The target was a hydrogenase maturation protease from Betaproteobacteria.

Target sequence: MHVVVIAVGNDARGDDALGPMLLTRVTEAGFTGVKTQLEFQLQVEHALDLAGADLVLFIDAAHGLRHPCELQELEPARATPAFSHALAPEAVLAVLEQLEGHAPPSFQLSVRGERFGLGEALSPLAEEAFDHAWELLATLLSAPGLLAWRRLAGMHRH

Starting nanobody, numbered sequentially along the chain: QVQLQESGGGLVQAGGSLRLSCAASGFIDSIFRIGWYRQAPGKEREFVAAILMTGGTKYADSVKGRFTISRDNAKNTVYLQMNSLKPEDTAVYYCAARSFLSTTGAPYWGQGTQVTVSS

Predicted structure:
């Protein structure tokens, strides 16, 4: 099982540090078969980093989440809006699909953040969301599998 | 809105055994992790054991080999079998669960059950 985990975030911008911090925990825990990658923003070339993966997990912080975190299965984008700023994970998957004819099963773990200002500390809300998200992330990576990840992603839709 | 009810605590001599139970009710279909924490007087609450929705288990180093966590899905109950108990295991034991449908970042907690191990 080859799993690629890509965290997206800027640790200088308050709660946007959630992704980088979670990825540090993953690296320290040393899960077998897990490759980690940290990016400020996704770009077209990151599509090739996903080639050959059995599962892909994107991690980012998001404003306005009702729950401490959300797990969602992703599809490659069908129509690509103008890319005048950072790419969405679905767009990266679409690039890979275009290059190789398929994309690996992919998921996004979004973690609730509140404030994202330059130089801001992690908010108390984000600290609680971090602990919650870490326990979910450890659940996903301890025994990774498509059916298990789909079951966990389905729990958010009830 | 998950509710947890602990039972099975009590007084036991060192070397003895106890089994704690945690019955879960409410929105239990969204629980992805449930486990046990303990707090001795004057100490911080510490992790003991957890069972993951995927069936995996985790244990604190201090209890590995002595404690076993298990789940009965039909009863929505998680058990902590505690063997070879030591006076250092004396604490209030709390059941805790994490749910995808929580609106806070905090776990759901039970009320706690006292475990006292006499020498």
């Amino acid at each position: 099982m080859h799993v690629v985990v890509i965290a997206v975030g800027n640790d200088a911008r308050g709660d946007d540090a959630l992704g980088p911090m979670l990825l540090t925990r993953v690296t320290e825990a040393g899960f077998t078969g897990v490759k980690t990658q940290l990016e400020f923003q996704l770009q077209v070339e990151h599509a090739l980093d996903l080639a050959g993966a059995d599962l892909v997990l994107f991690i980012d912080a998001a404003h306005g989440l009702r729950h401490p975190c959300e797990l969602q299965e992703l599809e490659p984008a069908r129509a690509t809006p103008a890319f005048s700023h950072a790419l969405a994970p679905e767009a990266v998957l679409a690039v890979l699909e275009q290059l190789e004819g398929h994309a690996p099963p992919s998921f996004q773990l979004s973690v609730r953040g509140e404030r994202f200002g330059l130089g801001e500390a992690l908010s108390p809300l984000a600290e609680e969301a971090f602990d919650h998200a870490w326990e979910l992330l450890a659940t996903l990576l301890s025994a990774p599998g498509l059916l298990a990840w789909r079951r966990l992603a389905g729990m958010h839709r009830h | 809105q998950v509710q947890l009810q602990e039972s099975g605590g009590g007084l036991v001599q060192a070397g003895g055994s106890l089994r704690l139970s945690c019955a879960a009710s409410g929105f239990i279909d969204s629980i992805f992790r449930i486990g046990w924490y303990r707090q001795a007087p004057g100490k911080e609450r510490e992790f003991v054991a957890a069972i993951l929705m995927t069936g995996g288990t985790k244990y604190a180093d201090s209890v590995k080999g002595r404690f076993t966590i298990s789940r009965d899905n039909a009863k929505n109950t998680v058990y902590l079998q505690m063997n070879s108990l030591k006076p250092e295991d004396t604490a209030v034991y709390y059941c805790a669960a994490r749910s995808f449908l929580s609106t806070t970042g905090a776990p759901y907690w039970g009320q706690g059950t006292q475990v006292t191990v006499s020498s």

All structures and binding outcomes described here came from computation, and none was measured.

## Round 1: position 54

The nanobody received asparagine in place of Thr54, a CDR2 residue that grazed the target's Thr139 and Ala148. Predicted affinity fell steeply, and the starting design remained the parent, the best design so far. The variant could not be placed reliably on the target, and threonine's faint contacts did not explain so large a loss.

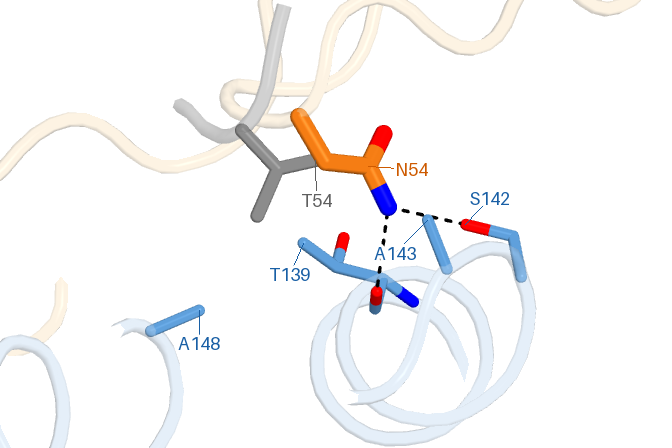
Asparagine (orange) in place of Thr54 (gray), with target residues Thr139, Ser142, Ala143 and Ala148 in blue. Each close-up shows one of several predicted models, with close polar atoms joined by dashes; the text follows the consensus of the predictions, so the two can differ.

## Round 2: positions 53 and 106

Phenylalanine in place of Met53 in CDR2 was paired with arginine in place of Ala106 in CDR3. The methionine had rested on the target's Arg151, Leu152 and Met155, while the alanine scarcely reached Glu128. The pair was predicted to be beneficial, and both mutations were carried forward.

Phe53 lay against Thr139, Arg151 and Leu152, and Arg106 formed a salt bridge with Glu128. Either the rigid aromatic surface or the added charge pair could have been responsible.

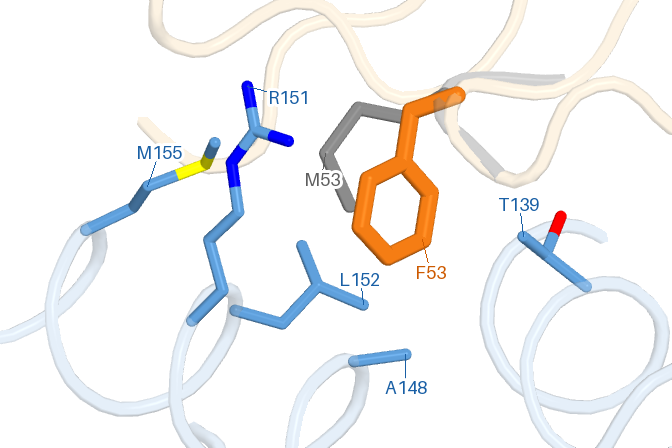
Phenylalanine in place of Met53, with the target's Thr139, Arg151, Leu152 and Met155.

## Round 3: position 58

Leucine was put in place of Lys58, a CDR2 residue in marginal contact with the target's Ala138. Predicted affinity rose sharply, and this variant became the parent. Leu58 made no lasting contact with the target, although the binder's Phe100 gained a backbone hydrogen bond to the target's His156. The benefit may have been indirect, since contacts at position 58 did not account for it.

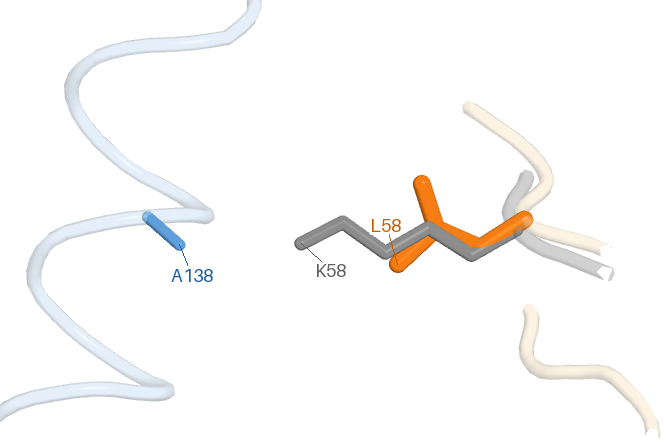
Leucine in place of Lys58, with the target's Ala138.

## Round 4: position 98

Tyrosine was tried in place of Arg98 in CDR3, which lay against the target's His132 and formed a salt bridge with Glu135 on the same helix. The mutation was expected to reduce affinity greatly and was dropped. Tyr98 still touched Glu135 but lost both the salt bridge and the packing on His132. A new backbone hydrogen bond from the binder's Ser99 to His132 apparently could not compensate.

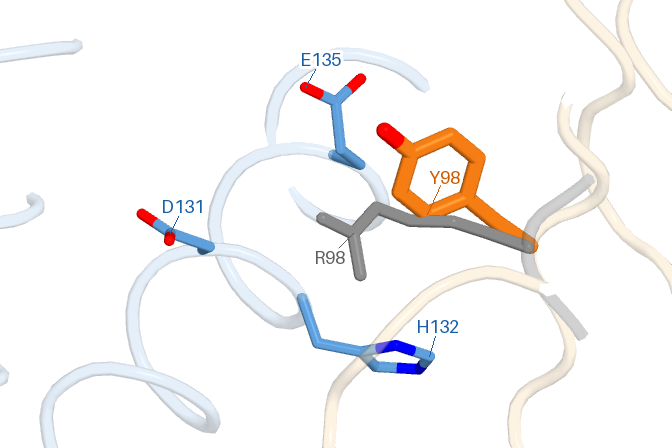
Tyrosine in place of Arg98, with the target's Asp131, His132 and Glu135.

## Round 5: position 101

Asparagine went in place of Leu101, a CDR3 residue that touched the target's His67 and Met155 and made a backbone hydrogen bond to His67. Predicted affinity fell, so leucine stayed. Asn101 only brushed His67, and the bond between the binder's Phe100 and the target's His156 also disappeared. Leucine's nonpolar bulk probably helped hold the loop where its backbone bonds could form.

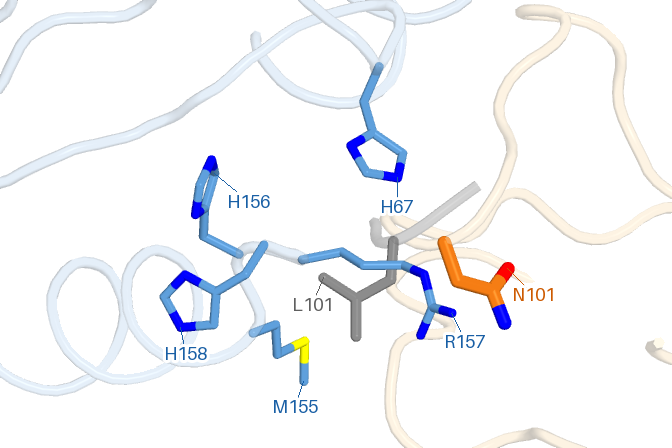
Asparagine in place of Leu101, with the target's His67, Met155 and His156.

## Round 6: position 98

Lysine in place of Arg98 offered a different cation to the arginine's target partners, His132 and Glu135. It was predicted to be strongly deleterious, and the parent stood. Lys98 kept the salt bridge but no longer lay against His132, and the binder's Arg106 lost its packing on the target's Glu128. Charge alone thus seemed insufficient, perhaps because arginine's broad, flat guanidinium group could engage two helix residues at once.

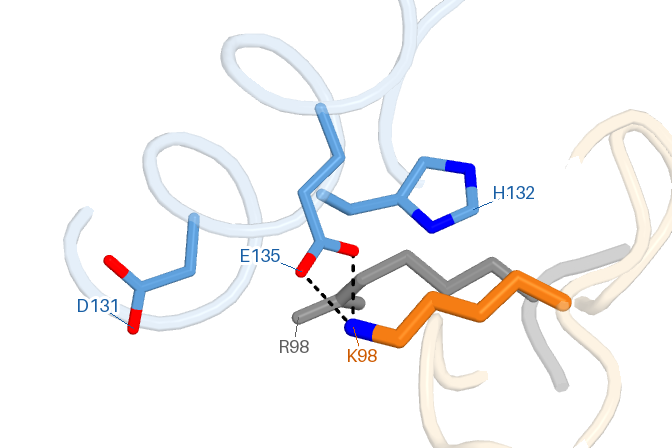
Lysine in place of Arg98, with the target's Asp131, His132 and Glu135.

## Round 7: position 98

Glutamine, polar but uncharged, was put in place of Arg98, opposite the target's His132 and Glu135. Predicted affinity fell far below the parent's, and arginine was retained. No dependable binding geometry emerged, consistent with a need for both the reach and the charge of arginine.

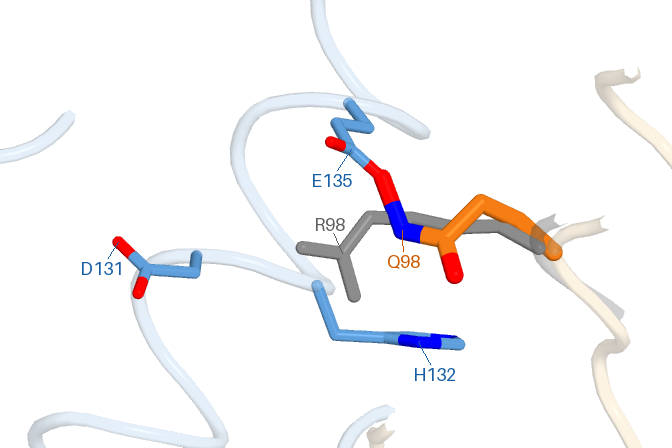
Glutamine in place of Arg98, with the target's Asp131, His132 and Glu135.

## Round 8: position 100

Isoleucine was introduced in place of Phe100 in CDR3, whose ring sat among the target's Leu71, Leu136, Leu152, Met155 and His156. The mutation was expected to enhance affinity and became part of the parent.

Ile100 gave up Leu71 but kept the other contacts, including the backbone hydrogen bond to His156. The binder's Phe32 now reached the target's Thr139 and Leu152, and its Thr54 met the target's Ala143. The smaller side chain may have let the neighboring loops settle closer.

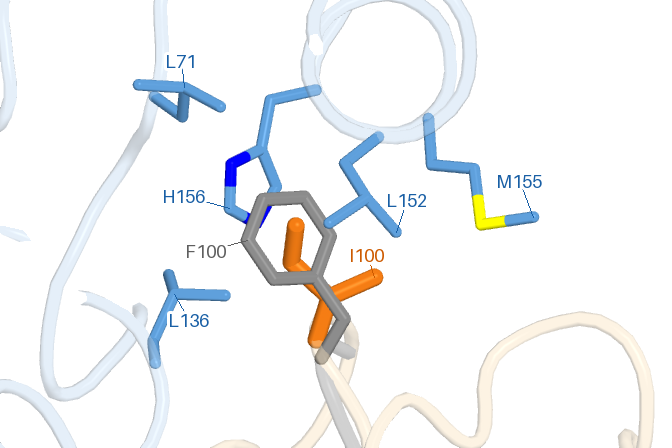
Isoleucine in place of Phe100, with the target's Leu71, Leu136, Leu152, Met155 and His156.

## Round 9: positions 33 and 52

This round combined threonine in place of Arg33 in CDR1 with isoleucine in place of Leu52 in CDR2. The arginine had formed a salt bridge with the target's Glu135, and the leucine had leaned on Thr139. The combination was predicted to be highly deleterious and was set aside.

Ile52 preserved the Thr139 contact, whereas Thr33 hardly reached Glu135. The binder's Tyr37 gained a hydrogen bond to that glutamate, but its Arg98 lost one to the target's His132. The missing salt bridge was a plausible cause, though neither mutation was tested alone.

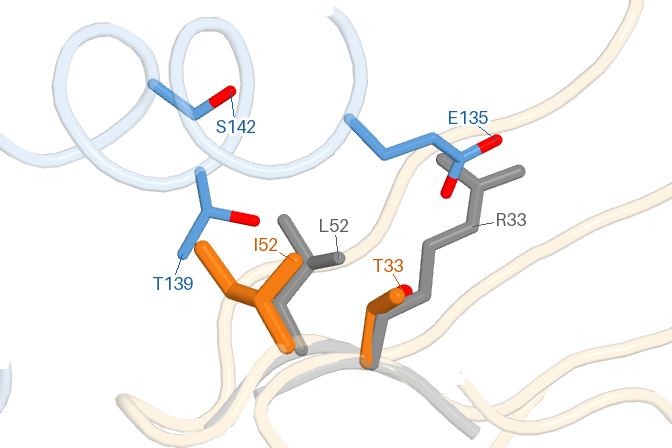
Threonine in place of Arg33 and isoleucine in place of Leu52, with the target's Glu135, Thr139 and Ser142.

## Round 10: positions 52 and 100

Tyrosine in place of Leu52 accompanied leucine in place of Ile100. On the target, Leu52 had touched Thr139, and Ile100 had covered Leu136, Leu152, Met155 and His156. Predicted affinity fell sharply, leaving the parent unchanged.

Tyr52 added a contact with the target's Ala138, while Leu100 covered the same patch as before without the backbone bond to His156. The binder's Phe32 lost Thr139 and Leu152, and its Phe53 also left Thr139. Either tyrosine's bulk or leucine's different branching might have displaced these rings.

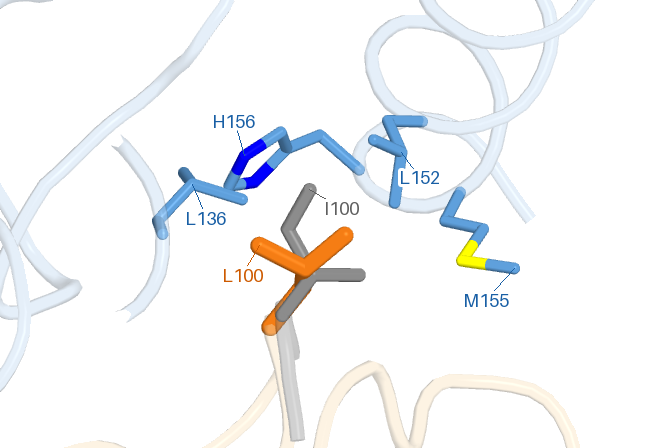
Leucine in place of Ile100, with the target's Leu136, Leu152, Met155 and His156.

## Round 11: position 29

Leucine was tried in place of Asp29, a CDR1 residue that only skimmed the target's Met155. This was expected to reduce affinity severely, and aspartate was kept. The modelled complex was too uncertain to interpret. Aspartate may have supported the loop's shape, but its target contacts offered no explanation.

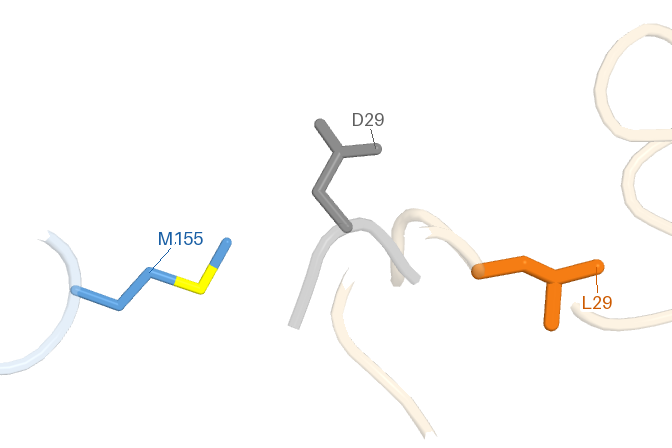
Leucine in place of Asp29, overlaid on the parent's pose beside the target's Met155.

## Round 12: positions 53 and 100

Leucine went in place of both Phe53 and Ile100. The phenylalanine had touched the target's Thr139, Ala148 and Leu152, and the isoleucine the adjoining patch around Leu136 and His156. The pair was predicted to be deleterious and was not kept.

Leu53 lay on the target's Arg151, Leu152 and Met155. As in round 10, Leu100 lacked the backbone bond to His156, and the binder's Phe32 lost Thr139 and Leu152. The recurrence suggested that branching at position 100 mattered, although leucine was never tried there alone.

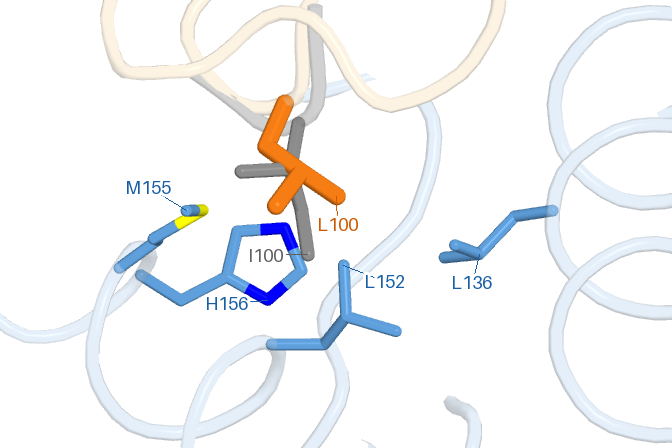
Leucine in place of Ile100, among the target's Leu136, Leu152, Met155 and His156.

## Round 13: positions 32 and 105

Methionine in place of Phe32 in CDR1 came with threonine in place of Gly105 in CDR3. The ring had spanned the target's His132, Glu135, Leu136, Thr139 and Leu152, while the glycine lightly met Pro68, Arg112, Glu128, Ala129 and His132. Predicted affinity fell steeply, and both mutations were discarded. No reliable complex was obtained. Loss of the broad aromatic contact, crowding at the glycine, or both could have been the cause.

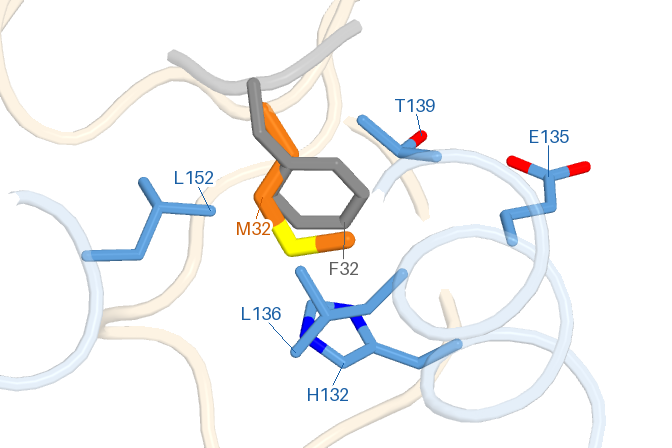
Methionine in place of Phe32, overlaid on the parent's pose with the target's His132, Glu135, Leu136, Thr139 and Leu152.

## Round 14: positions 105 and 106

CDR3 received lysine in place of Gly105 and tyrosine in place of Arg106. The glycine had lain near the target's Ala129 and His132, and the arginine against Glu128. Together the mutations were expected to reduce affinity greatly, so the parent stood. The variant found no well-defined position on the target. As in round 13, there may have been no room for a side chain at position 105, but the second mutation again clouded the inference.

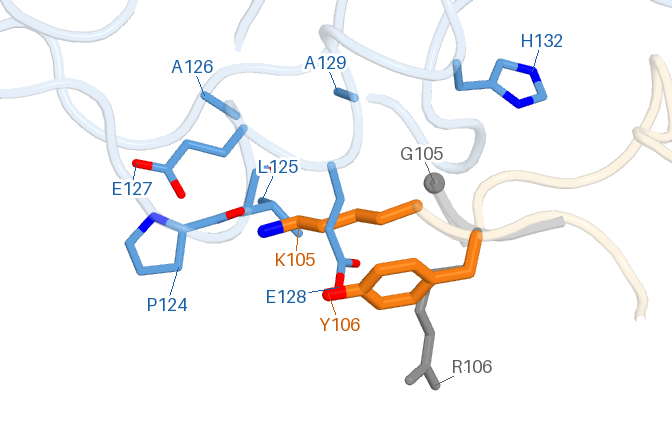
Lysine in place of Gly105 and tyrosine in place of Arg106, overlaid on the parent's pose near the target's Glu128, Ala129 and His132.

## Round 15: position 98

Tyrosine in place of Arg98 was now tested in the parent carrying Ile100, where the arginine hydrogen-bonded to the target's His132 and paired with Glu135. It was predicted to be strongly deleterious and was not adopted. Tyr98 merely rested on Glu135, and the binder's Ser99 again made a backbone bond to His132. A neutral ring seemed unable to replace arginine's polar interactions in either background.

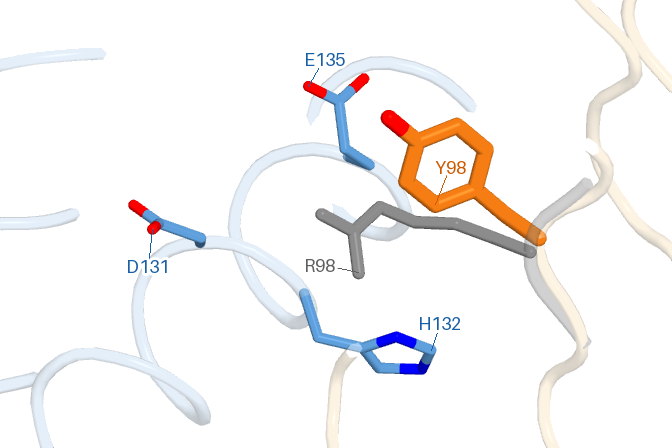
Tyrosine in place of Arg98, beside the target's Asp131, His132 and Glu135.

## Round 16: positions 98 and 103

Tyrosine in place of Arg98 was combined with glutamine in place of Thr103, also in CDR3. The arginine had engaged the target's His132 and Glu135, and the threonine had made a backbone hydrogen bond to Arg112 on a target strand. Predicted affinity fell by a wide margin, and neither mutation was retained.

Gln103 kept the backbone bond and added a hydrogen bond to the target's His67, while Tyr98 touched only Glu135. Given round 15, losing the arginine probably sufficed to explain the result.

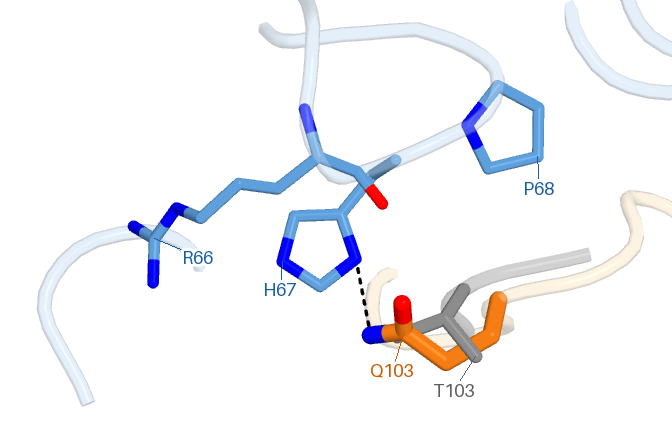
Glutamine in place of Thr103, with the target's Arg66, His67 and Pro68.

## Round 17: position 100

Histidine was put in place of Ile100, which nestled among the target's Leu136, Leu152, Met155 and His156. The mutation was expected to reduce affinity drastically, and isoleucine stayed. No trustworthy bound arrangement was found. Since phenylalanine had fitted here, the imidazole's polarity in a largely hydrophobic patch was a likelier problem than its size.

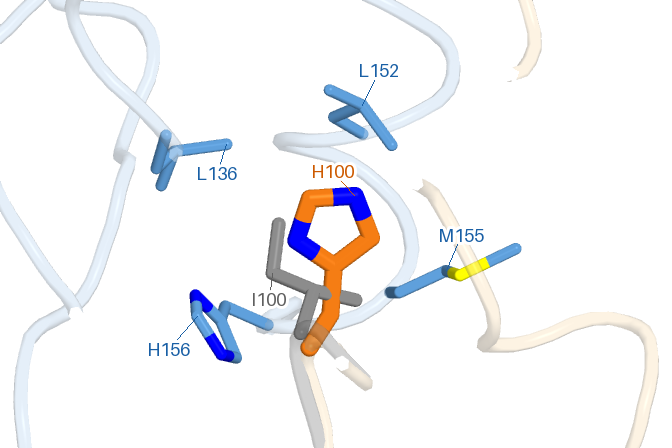
Histidine in place of Ile100, overlaid on the parent's pose with the target's Leu136, Leu152, Met155 and His156.

## Round 18: position 30

Phenylalanine went in place of Ser30, a CDR1 residue in glancing contact with the target's Met155. Predicted affinity fell, and serine was kept. Phe30 lay against the target's Met155 and His158, but the binder's Phe32 and Thr54 lost the contacts gained in round 8. New packing at the rim seemed to come at the expense of the central fit.

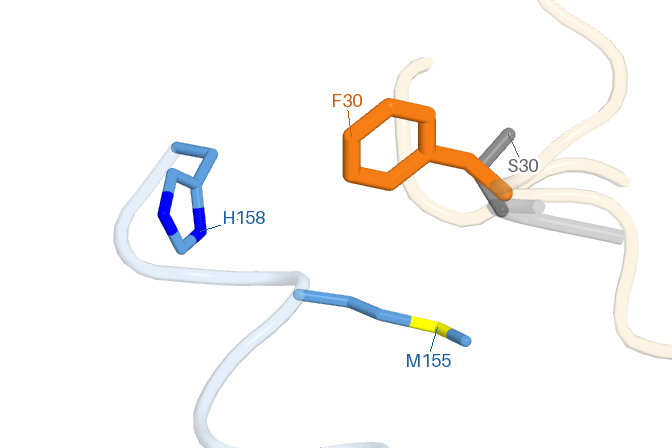
Phenylalanine in place of Ser30, with the target's Met155 and His158.

## What the predictions favored

The best design was the parent established in round 8, with predicted affinity far above the start and a confidently modelled interface. It carried phenylalanine in place of Met53, leucine in place of Lys58, isoleucine in place of Phe100 and arginine in place of Ala106.

Final sequence: QVQLQESGGGLVQAGGSLRLSCAASGFIDSIFRIGWYRQAPGKEREFVAAILFTGGTLYADSVKGRFTISRDNAKNTVYLQMNSLKPEDTAVYYCAARSILSTTGRPYWGQGTQVTVSS

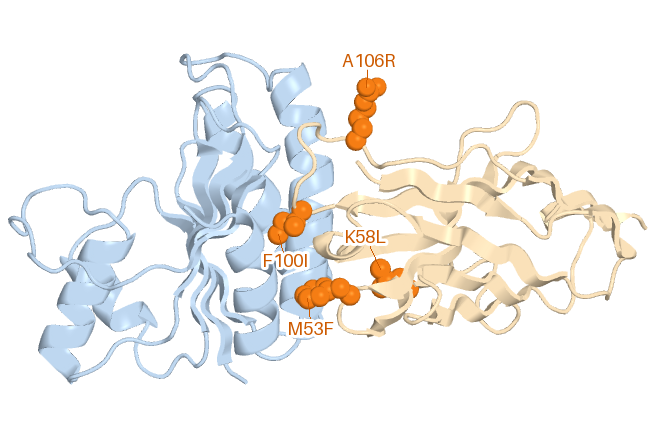
The final complex, with the target pale blue, the binder pale orange and side chains differing from the start as orange spheres.

The predictions favored nonpolar side chains over the target's helical surface around Leu136, Thr139, Leu152 and Met155. The binder supplied these through Phe32, Leu52, Phe53, Leu101 and Ile100, where isoleucine outperformed phenylalanine. Beside that patch, they favored arginines facing target glutamates: Arg33 and Arg98 at Glu135, and Arg106 at Glu128. Binder residues 100 to 103 added backbone hydrogen bonds to the target's His156, His67 and Arg112, and leucine was preferred to lysine at position 58 despite making no steady contact.

In the binder, the predictions argued against replacing Arg98, even with lysine, and against polar residues at 100 or 101, asparagine at 54, and large hydrophobic residues at 29 or 30. On the weaker evidence of paired mutations, they also disfavored leucine at 100 and adding a side chain at Gly105.